# Reading a minibinder's interface with a flavodoxin domain

The starting design is a 63-residue minibinder with three helices, set against a flavodoxin domain-containing protein from the Terrabacteria group, mostly along its loops. Every structure and binding outcome here comes from computation, not experiment.

Target sequence: MKTLVAYSTKSGASRLCAEHLAERLPAATLADLSCDQPDPTGFDAVVVGSGVRMGKFYKPALRFLSANEQALSSTPLILFTCNAYPDTFDKALRDNVPQSLLGHARCALSLGGLPPFRKVPFSEWANTKAIDHLCAELRELEP

Starting binder: SPRLRLTPEERRRMREYLEESMRMFREDYGRPADSKEEVLRLLALDFPPEYIEAMREVMAEIP

Predicted structure:
């Protein structure tokens, strides 16, 4: 199974989460949406992740979701955010993800995050249980 | 709730983060923020209240 793991980041948190997820998958392709324009139609599943600033996903992620809305609607889709404040996670999804894609996604999770003005290792800020859950969802798609 | 304690280096990084957020507001909304509080209200979507209290103090020092 070929999986696209597409991410947008300012702090590097979403890249680190995407890399950790991809390392656990049999055939993952990483794409930094700030410099790549991956074609989701070549993949069996797609993961899209973004950091959040002032309640908004970063523009590369917003453009990717909008530009590929039809293709993503016909492919197994998983969404993640990297944000430090879980109380607003549902609002961030509603405000940033086209409703057709949000209703289609198999799951959407926050993978944790810390403000970039603190130095904290990945193991302390990342929600490893949520990453495990995303991996489990992707494995359930295997024939 | 307890006040957030920041080292001088962390406080400097918070100032840079706030300055970047004000620039991003302009890029995203096509206008400057009406006030520093407008930016802080949006940042409250990303951070719990003790972070916003610290950010307000640092933001007051930005011209």
């Amino acid at each position: 199974m070929k999986t696209l793991v597409a991410y947008s980041t300012k702090s590097g948190a979403s890249r680190l989460c995407a890399e950790h997820l991809a390392e656990r998958l049999p055939a993952a392709t990483l794409a930094d949406l700030s410099c790549d324009q991956p074609d989701p139609t070549g993949f069996d599943a797609v993961v899209v992740g973004s950091g959040v600033r002032m309640g908004k996903f970063y523009k590369p992620a917003l453009r990717f979701l909008s530009a590929n809305e039809q293709a993503l609607s016909s492919t197994p889709l998983i969404l993640f955010t990297c944000n430090a404040y879980p109380d607003t996670f549902d609002k961030a999804l509603r405000d940033n993800v086209p409703q057709s894609l949000l209703g289609h996604a198999r799951c959407a999770l926050s993978l944790g995050g810390l403000p970039p003005f603190r130095k904290v290792p990945f193991s302390e800020w990342a929600n490893t249980k949520a990453i495990d859950h995303l991996c489990a969802e992707l494995r359930e798609l295997e024939p | 709730s307890p006040r957030l304690r920041l080292t001088p280096e962390e406080r400097r990084r918070m100032r840079e983060y706030l300055e970047e957020s004000m620039r991003m507001f302009r890029e995203d909304y096509g206008r400057p923020a009406d006030s520093k509080e407008e930016v802080l209200r949006l940042l409250a979507l990303d951070f719990p209240p003790e972070y916003i209290e610290a950010m307000r103090e640092v933001m007051a020092e930005i011209p």

Binder helix 1 runs from the target's Phe117 and Arg118 past Arg53 to Lys59. Helix 2 lies against target Met54 and Gly55, while the following loop and helix 3 reach target Tyr85, Pro115 and Phe117. Each trial mutates the incumbent, the best binder so far, which at first is the starting design.

## Helix 2 and its surroundings

Q: What happens in trial 1, with Asp46 to Asn in helix 2 and Tyr51 to Phe in helix 3?

A: The design ranks lower. Asp46 hydrogen-bonds to the backbone of target Met54 and Gly55; neutral Asn trades Gly55 for Val52 and loses the snug contact with Arg53 and Met54. Backbone NH groups suit a carboxylate, which may explain the drop, though Phe51 also loses target Pro115.

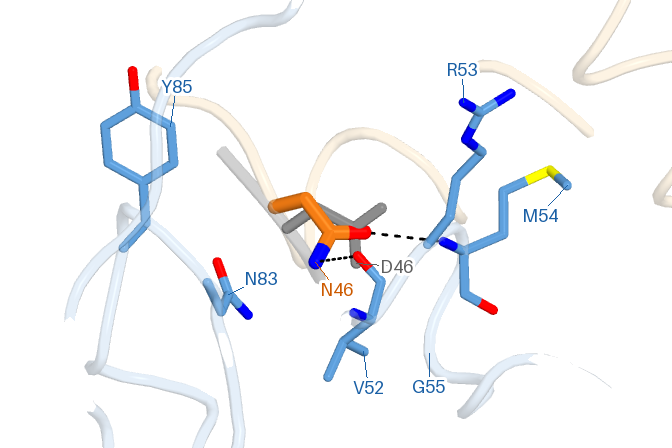
Asp46 to Asn near target Val52, Arg53, Met54 and Gly55, with the old side chain gray, the new one orange and target residues blue. Each close-up shows one of several predicted models, with close polar atoms joined by dashes; some don't hold up in repeat predictions, and the text doesn't count them.

Q: Trial 2 makes Leu42 to Tyr in helix 2 and Met55 to Ile in helix 3. How does it fare?

A: It ranks about level, so the incumbent stays. Tyr42 still touches target Met54. Ile55 lets go of target Phe117, but binder Leu6 moves against that ring, perhaps compensating.

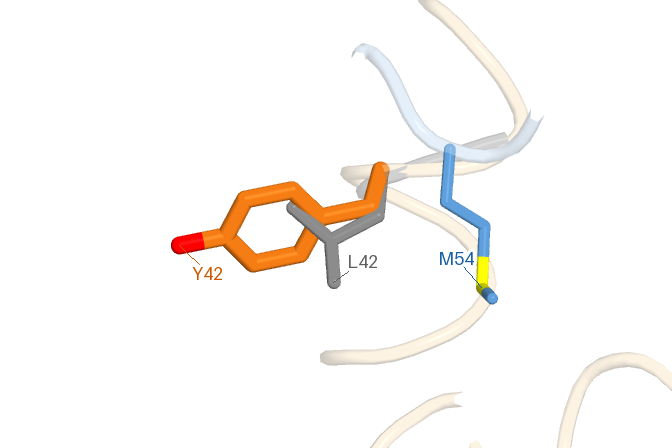
Leu42 to Tyr beside target Met54.

Q: What about trial 3, Leu4 to Gln and Phe47 to Thr, both in loops?

A: Predicted binding hardly changes. Position 4 only grazes target Arg118 either way. The smaller Thr47 gives up target Pro115 and just brushes Tyr85, so the ring at 47 seems dispensable.

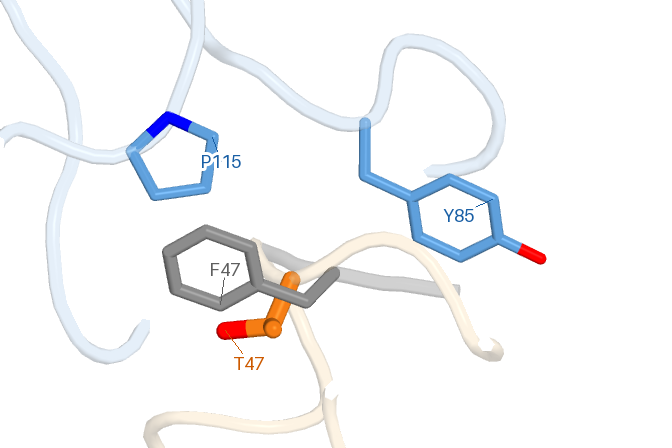
Phe47 to Thr with target Tyr85 and Pro115.

Q: How does trial 4 compare, with Met24 to Leu in helix 1 and Leu45 to Phe in helix 2?

A: The modelled interaction gets weaker. Leu24 keeps target Lys10 and Arg53 but no longer reaches Tyr58. Phe45 shifts from target Gly55 toward Thr88, and binder Asp46 loses its bond to Gly55. The bulky ring may be disturbing its neighbour.

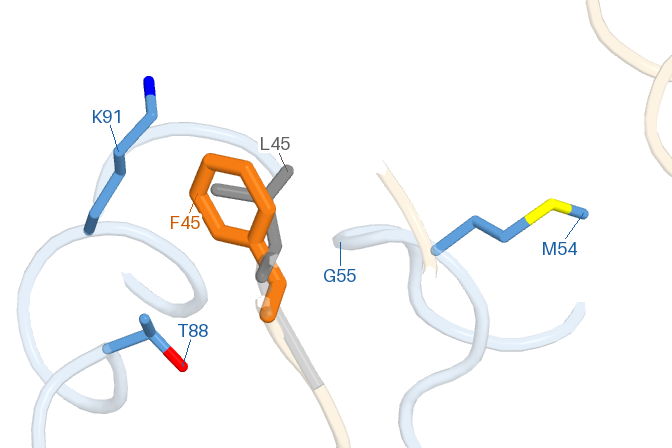
Leu45 to Phe among target Met54, Gly55, Thr88 and Lys91.

Q: Trial 5 pairs Pro48 to Ile, in the loop after helix 2, with Tyr51 to Trp. What follows?

A: It scores below the incumbent. Ile48 still meets target Tyr85, while Trp51 keeps Phe117 and exchanges Pro115 for Arg118. The contacts offer little explanation, though proline's rigidity may help shape the loop.

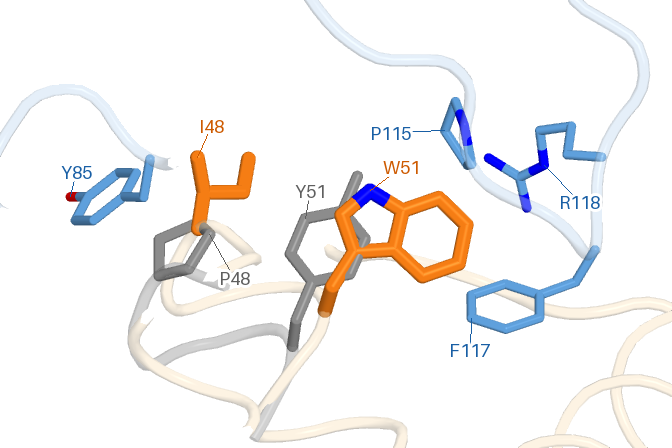
Tyr51 to Trp and Pro48 to Ile with target Tyr85, Pro115, Phe117 and Arg118.

## Around the target's Arg53 and Met54

Q: What comes of trial 6, Met24 to Trp with Val39 to Tyr in helix 2?

A: The ranking is about the same. Trp24 stays on target Arg53 but turns from Lys10 and Tyr58 to Met54 and Lys56. Position 39 remains at the fringe of target Met54. Binder Tyr17 and Ser21 lose their hydrogen bonds to target Arg53, so gains and losses may cancel.

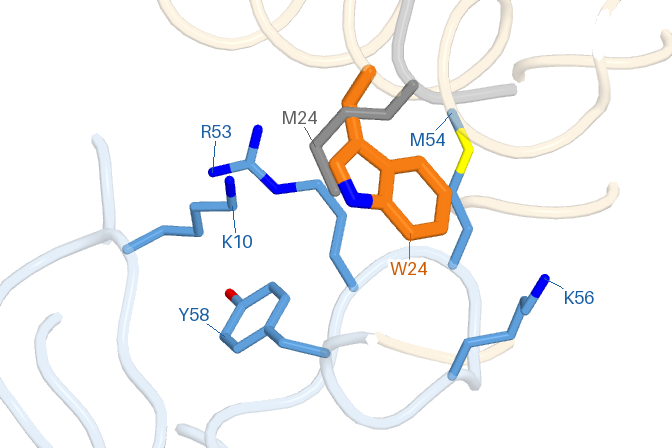
Met24 to Trp amid target Lys10, Arg53, Met54, Lys56 and Tyr58.

Q: Where does trial 7 land, with Glu20 to Asp in helix 1 and Leu43 to Phe in helix 2?

A: The pair is predicted to impair binding. Asp20 preserves the salt bridge to target Arg53, and Phe43 the contact with Met54. Indirect changes may matter, since binder Tyr17 loses its bond to target Arg53 and binder Met24 leaves target Lys10.

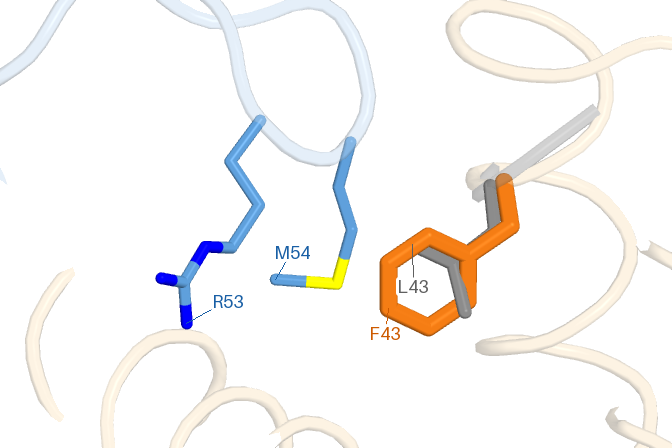
Leu43 to Phe next to target Arg53 and Met54.

Q: And trial 8, Leu4 to Met with Leu42 to Ile?

A: This variant ranks lower. Met4 settles against target Arg118 and Ile42 retains Met54, but binder Ser21 slips off target Met54, and binder Met24 off target Lys10 and Tyr58. Isoleucine branches close to the backbone and might subtly shift the helices.

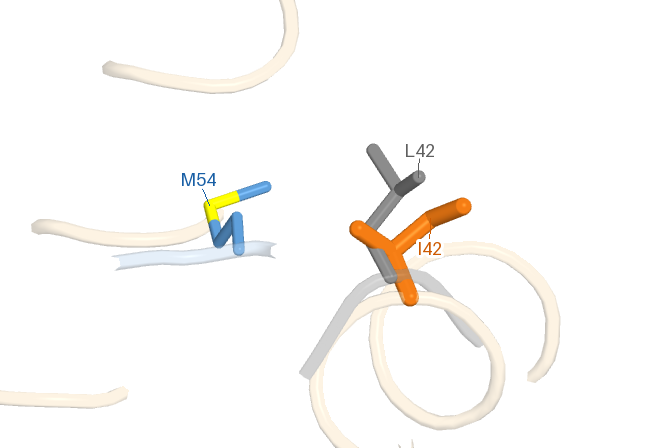
Leu42 to Ile beside target Met54.

Q: Trial 9 brings Tyr29 to Lys in helix 1 and Leu43 to Ser. What is the effect?

A: It is predicted to bind more weakly. Tyr29 rests against target Lys56, whereas Lys29, sharing that residue's charge, finds no lasting partner. Small, polar Ser43 scarcely reaches target Met54. Both mutations plausibly cost nonpolar contact.

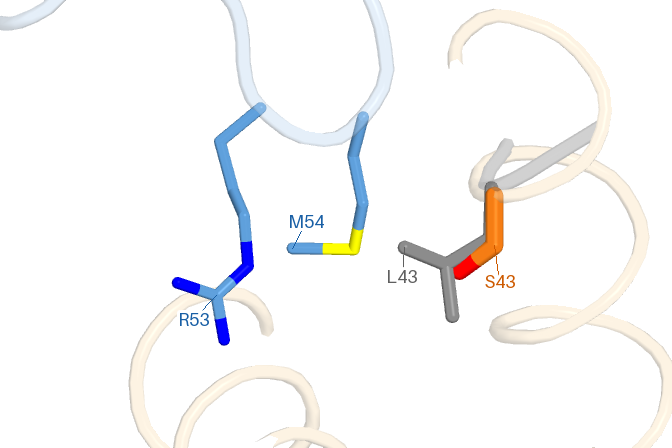
Leu43 to Ser near target Arg53 and Met54.

Q: How does trial 10 do, with Tyr17 to Val in helix 1 and Leu42 to Pro?

A: It falls below the incumbent in rank. Tyr17 spans target Arg53, Pro116 and Phe117, but the short valine reaches only Pro116. Pro42 still touches target Met54, although proline tends to strain a helix. Either could be responsible.

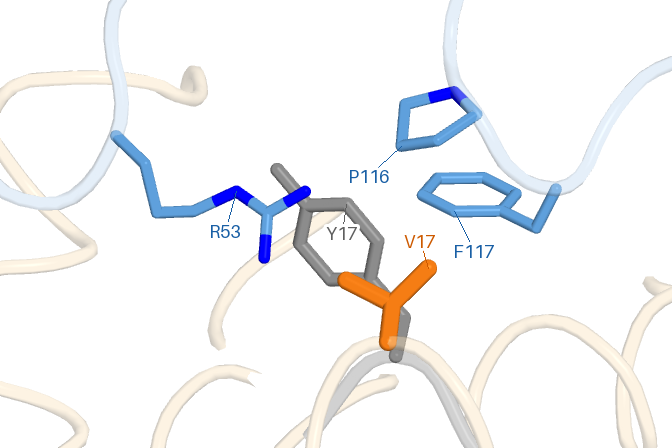
Tyr17 to Val with target Arg53, Pro116 and Phe117.

Q: What results from trial 11, Glu20 to Gln and Glu27 to Arg, both in helix 1?

A: The modelled interaction gets much weaker. Gln20 replaces the salt bridge to target Arg53 with a neutral hydrogen bond. Position 27 loses its backbone hydrogen bond to target Lys59 and puts positive charge near target Lys10. This basic patch probably prefers an acidic partner.

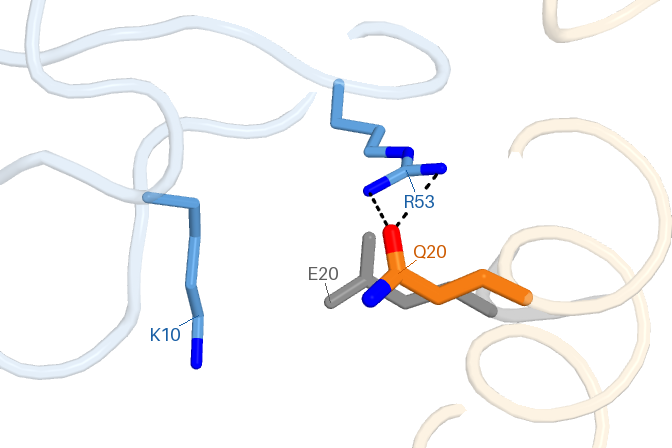
Glu20 to Gln with target Lys10 and Arg53.

Q: Trial 12 combines Ser21 to Ala in helix 1 with Pro48 to Ser. How does it rank?

A: Far lower. Ala21 still touches target Met54 but has no hydroxyl to bond with Arg53. Ser48 stays on target Tyr85, yet may loosen the loop. That bond also vanishes in trial 6 without a net penalty, so its loss may not be the whole story.

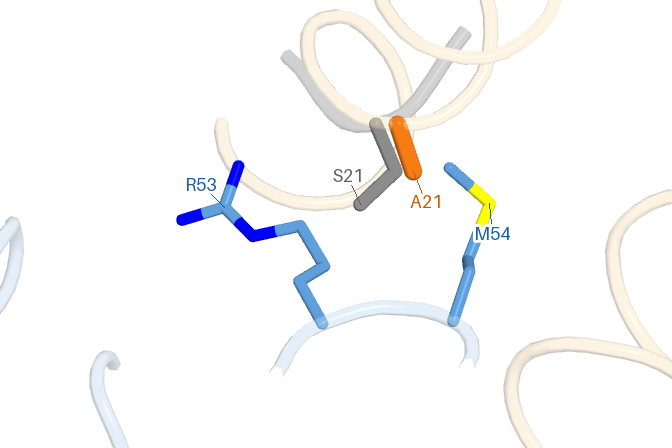
Ser21 to Ala beside target Arg53 and Met54.

## The loops and helix 3

Q: What does trial 13 give, with Arg5 to Ser in the first loop and Tyr51 to Asp?

A: It scores about even with the incumbent. Position 5 loses its backbone hydrogen bond to target Arg118, and Asp51 leaves Pro115 and only skims Phe117. The contacts do not explain this tolerance, but it suggests that the partner mutations matter in trials 1 and 5.

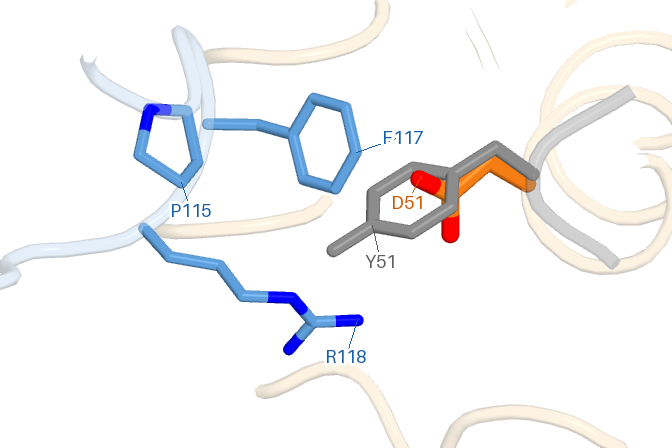
Tyr51 to Asp near target Pro115, Phe117 and Arg118.

Q: What of trial 14, Leu4 to His with Phe47 to Leu?

A: The modelled interaction is essentially unchanged. His4 gains a hydrogen bond to target Arg118 as binder Arg5 loses its own. Leu47 keeps target Pro115 and adds Phe117, which binder Met55 releases. Contacts seem merely to change hands.

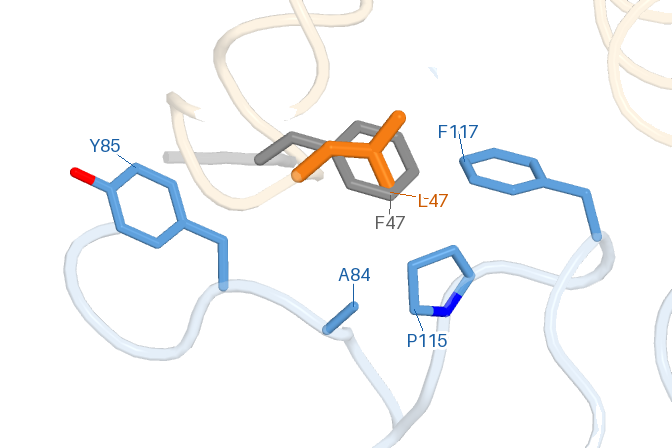
Phe47 to Leu with target Ala84, Tyr85, Pro115 and Phe117.

## Along helices 1 and 2

Q: Trial 15 joins Ser21 to Asp with Glu27 to Arg. What happens?

A: It scores far below the incumbent. Asp21 turns the hydrogen bond with target Arg53 into a salt bridge, but Arg27 again sits near target Lys10. Arg27 is shared with trial 11, making repulsion a likely culprit, though it is never tested alone.

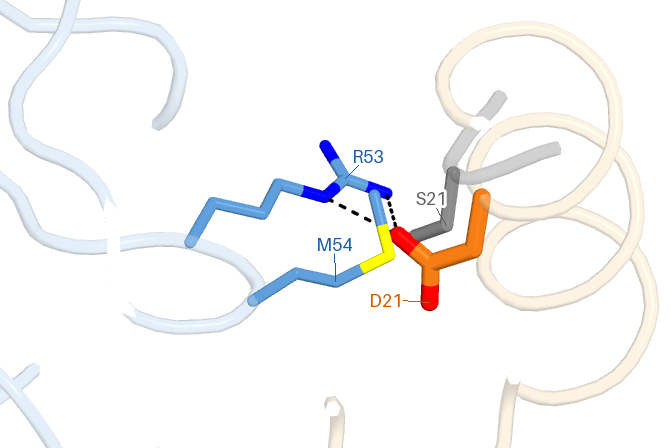
Ser21 to Asp beside target Arg53 and Met54.

Q: How does trial 16 fare, with Tyr17 to Phe and Ser21 to Thr?

A: It ranks higher and becomes the incumbent, carrying both mutations forward. Phe17 gives up the hydrogen bond to target Arg53 and the contact with Phe117, but still lies against Arg53 and Pro116. Thr21 keeps serine's bond to target Arg53 and now also nestles against it, plausibly through its extra methyl group. Binder Leu4 and Leu6 move onto target Phe117 as binder Met55 leaves it.

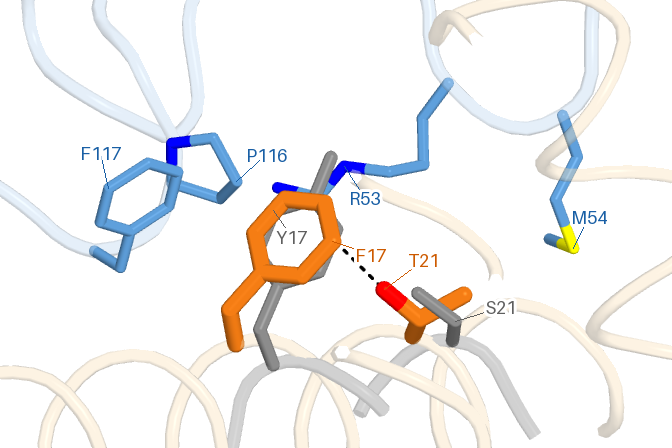
Tyr17 to Phe and Ser21 to Thr with target Arg53, Met54, Pro116 and Phe117.

Q: What follows in trial 17, from Leu45 to Arg and Asp46 to Gln?

A: The design is predicted to bind much more weakly than the new incumbent. Arg45 loses leucine's close fit against target Gly55 and Lys91 and the backbone bond to Thr88. Gln46, like Asn before it, bonds to target Val52 and Met54 but not Gly55. Together they appear to undo helix 2's grip.

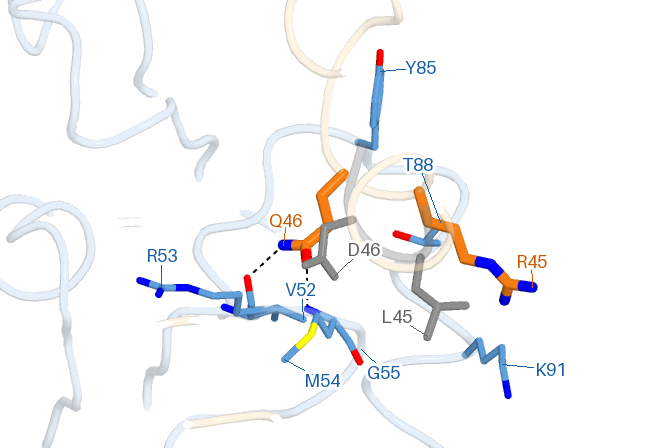
Asp46 to Gln and Leu45 to Arg with target Val52, Arg53, Met54, Gly55, Tyr85, Thr88 and Lys91.

Q: What about trial 18, Glu10 to Asp and Met14 to Leu, both in helix 1?

A: The pair is predicted to improve binding, and both are kept. The shorter Asp10 lies less closely along target Arg118 but retains the salt bridge and the contact with Phe117. Leu14 adds target Pro116 to methionine's contact with Phe117, and binder Tyr51 picks up target Pro115. A closer nonpolar fit may be the reason, though neither mutation is isolated.

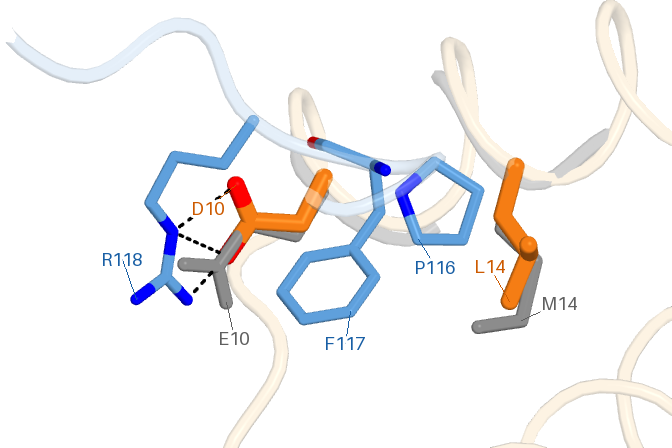
Glu10 to Asp and Met14 to Leu with target Pro116, Phe117 and Arg118.

## What this target wants

The best design overall carries Glu10 to Asp, Met14 to Leu, Tyr17 to Phe and Ser21 to Thr. It ranks above the start, with a confidently predicted interface.

Final binder: SPRLRLTPEDRRRLREFLEETMRMFREDYGRPADSKEEVLRLLALDFPPEYIEAMREVMAEIP

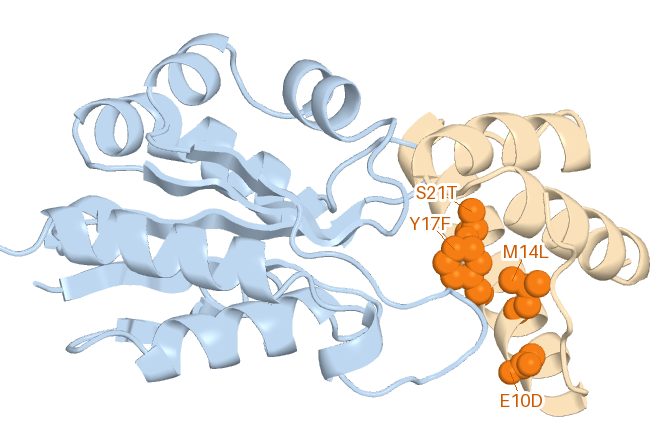
The whole final complex, with the target pale blue, the binder pale orange and side chains that differ from the start as orange spheres.

Because mutations come in pairs, preferences at single positions are inferences. The predictions favor nonpolar cover for target Pro116 and Phe117, led by binder Leu14 and Phe17, with acidic Asp10 beside target Arg118. Around target Arg53 they favor an aromatic ring at binder position 17, glutamate at 20 and a small hydroxyl side chain, best seen with threonine, at 21. Target Met54 and Gly55 are best served by binder leucines at 42, 43 and 45 and by Asp46 bonding to their backbone, with Pro48 next in line against target Tyr85.

Binder positions 47 and 51 look more forgiving. The predictions argue against positive charge at 27, 29 or 45 near the target's lysines, against neutralizing the acids at 20 and 46, and against replacing Pro48.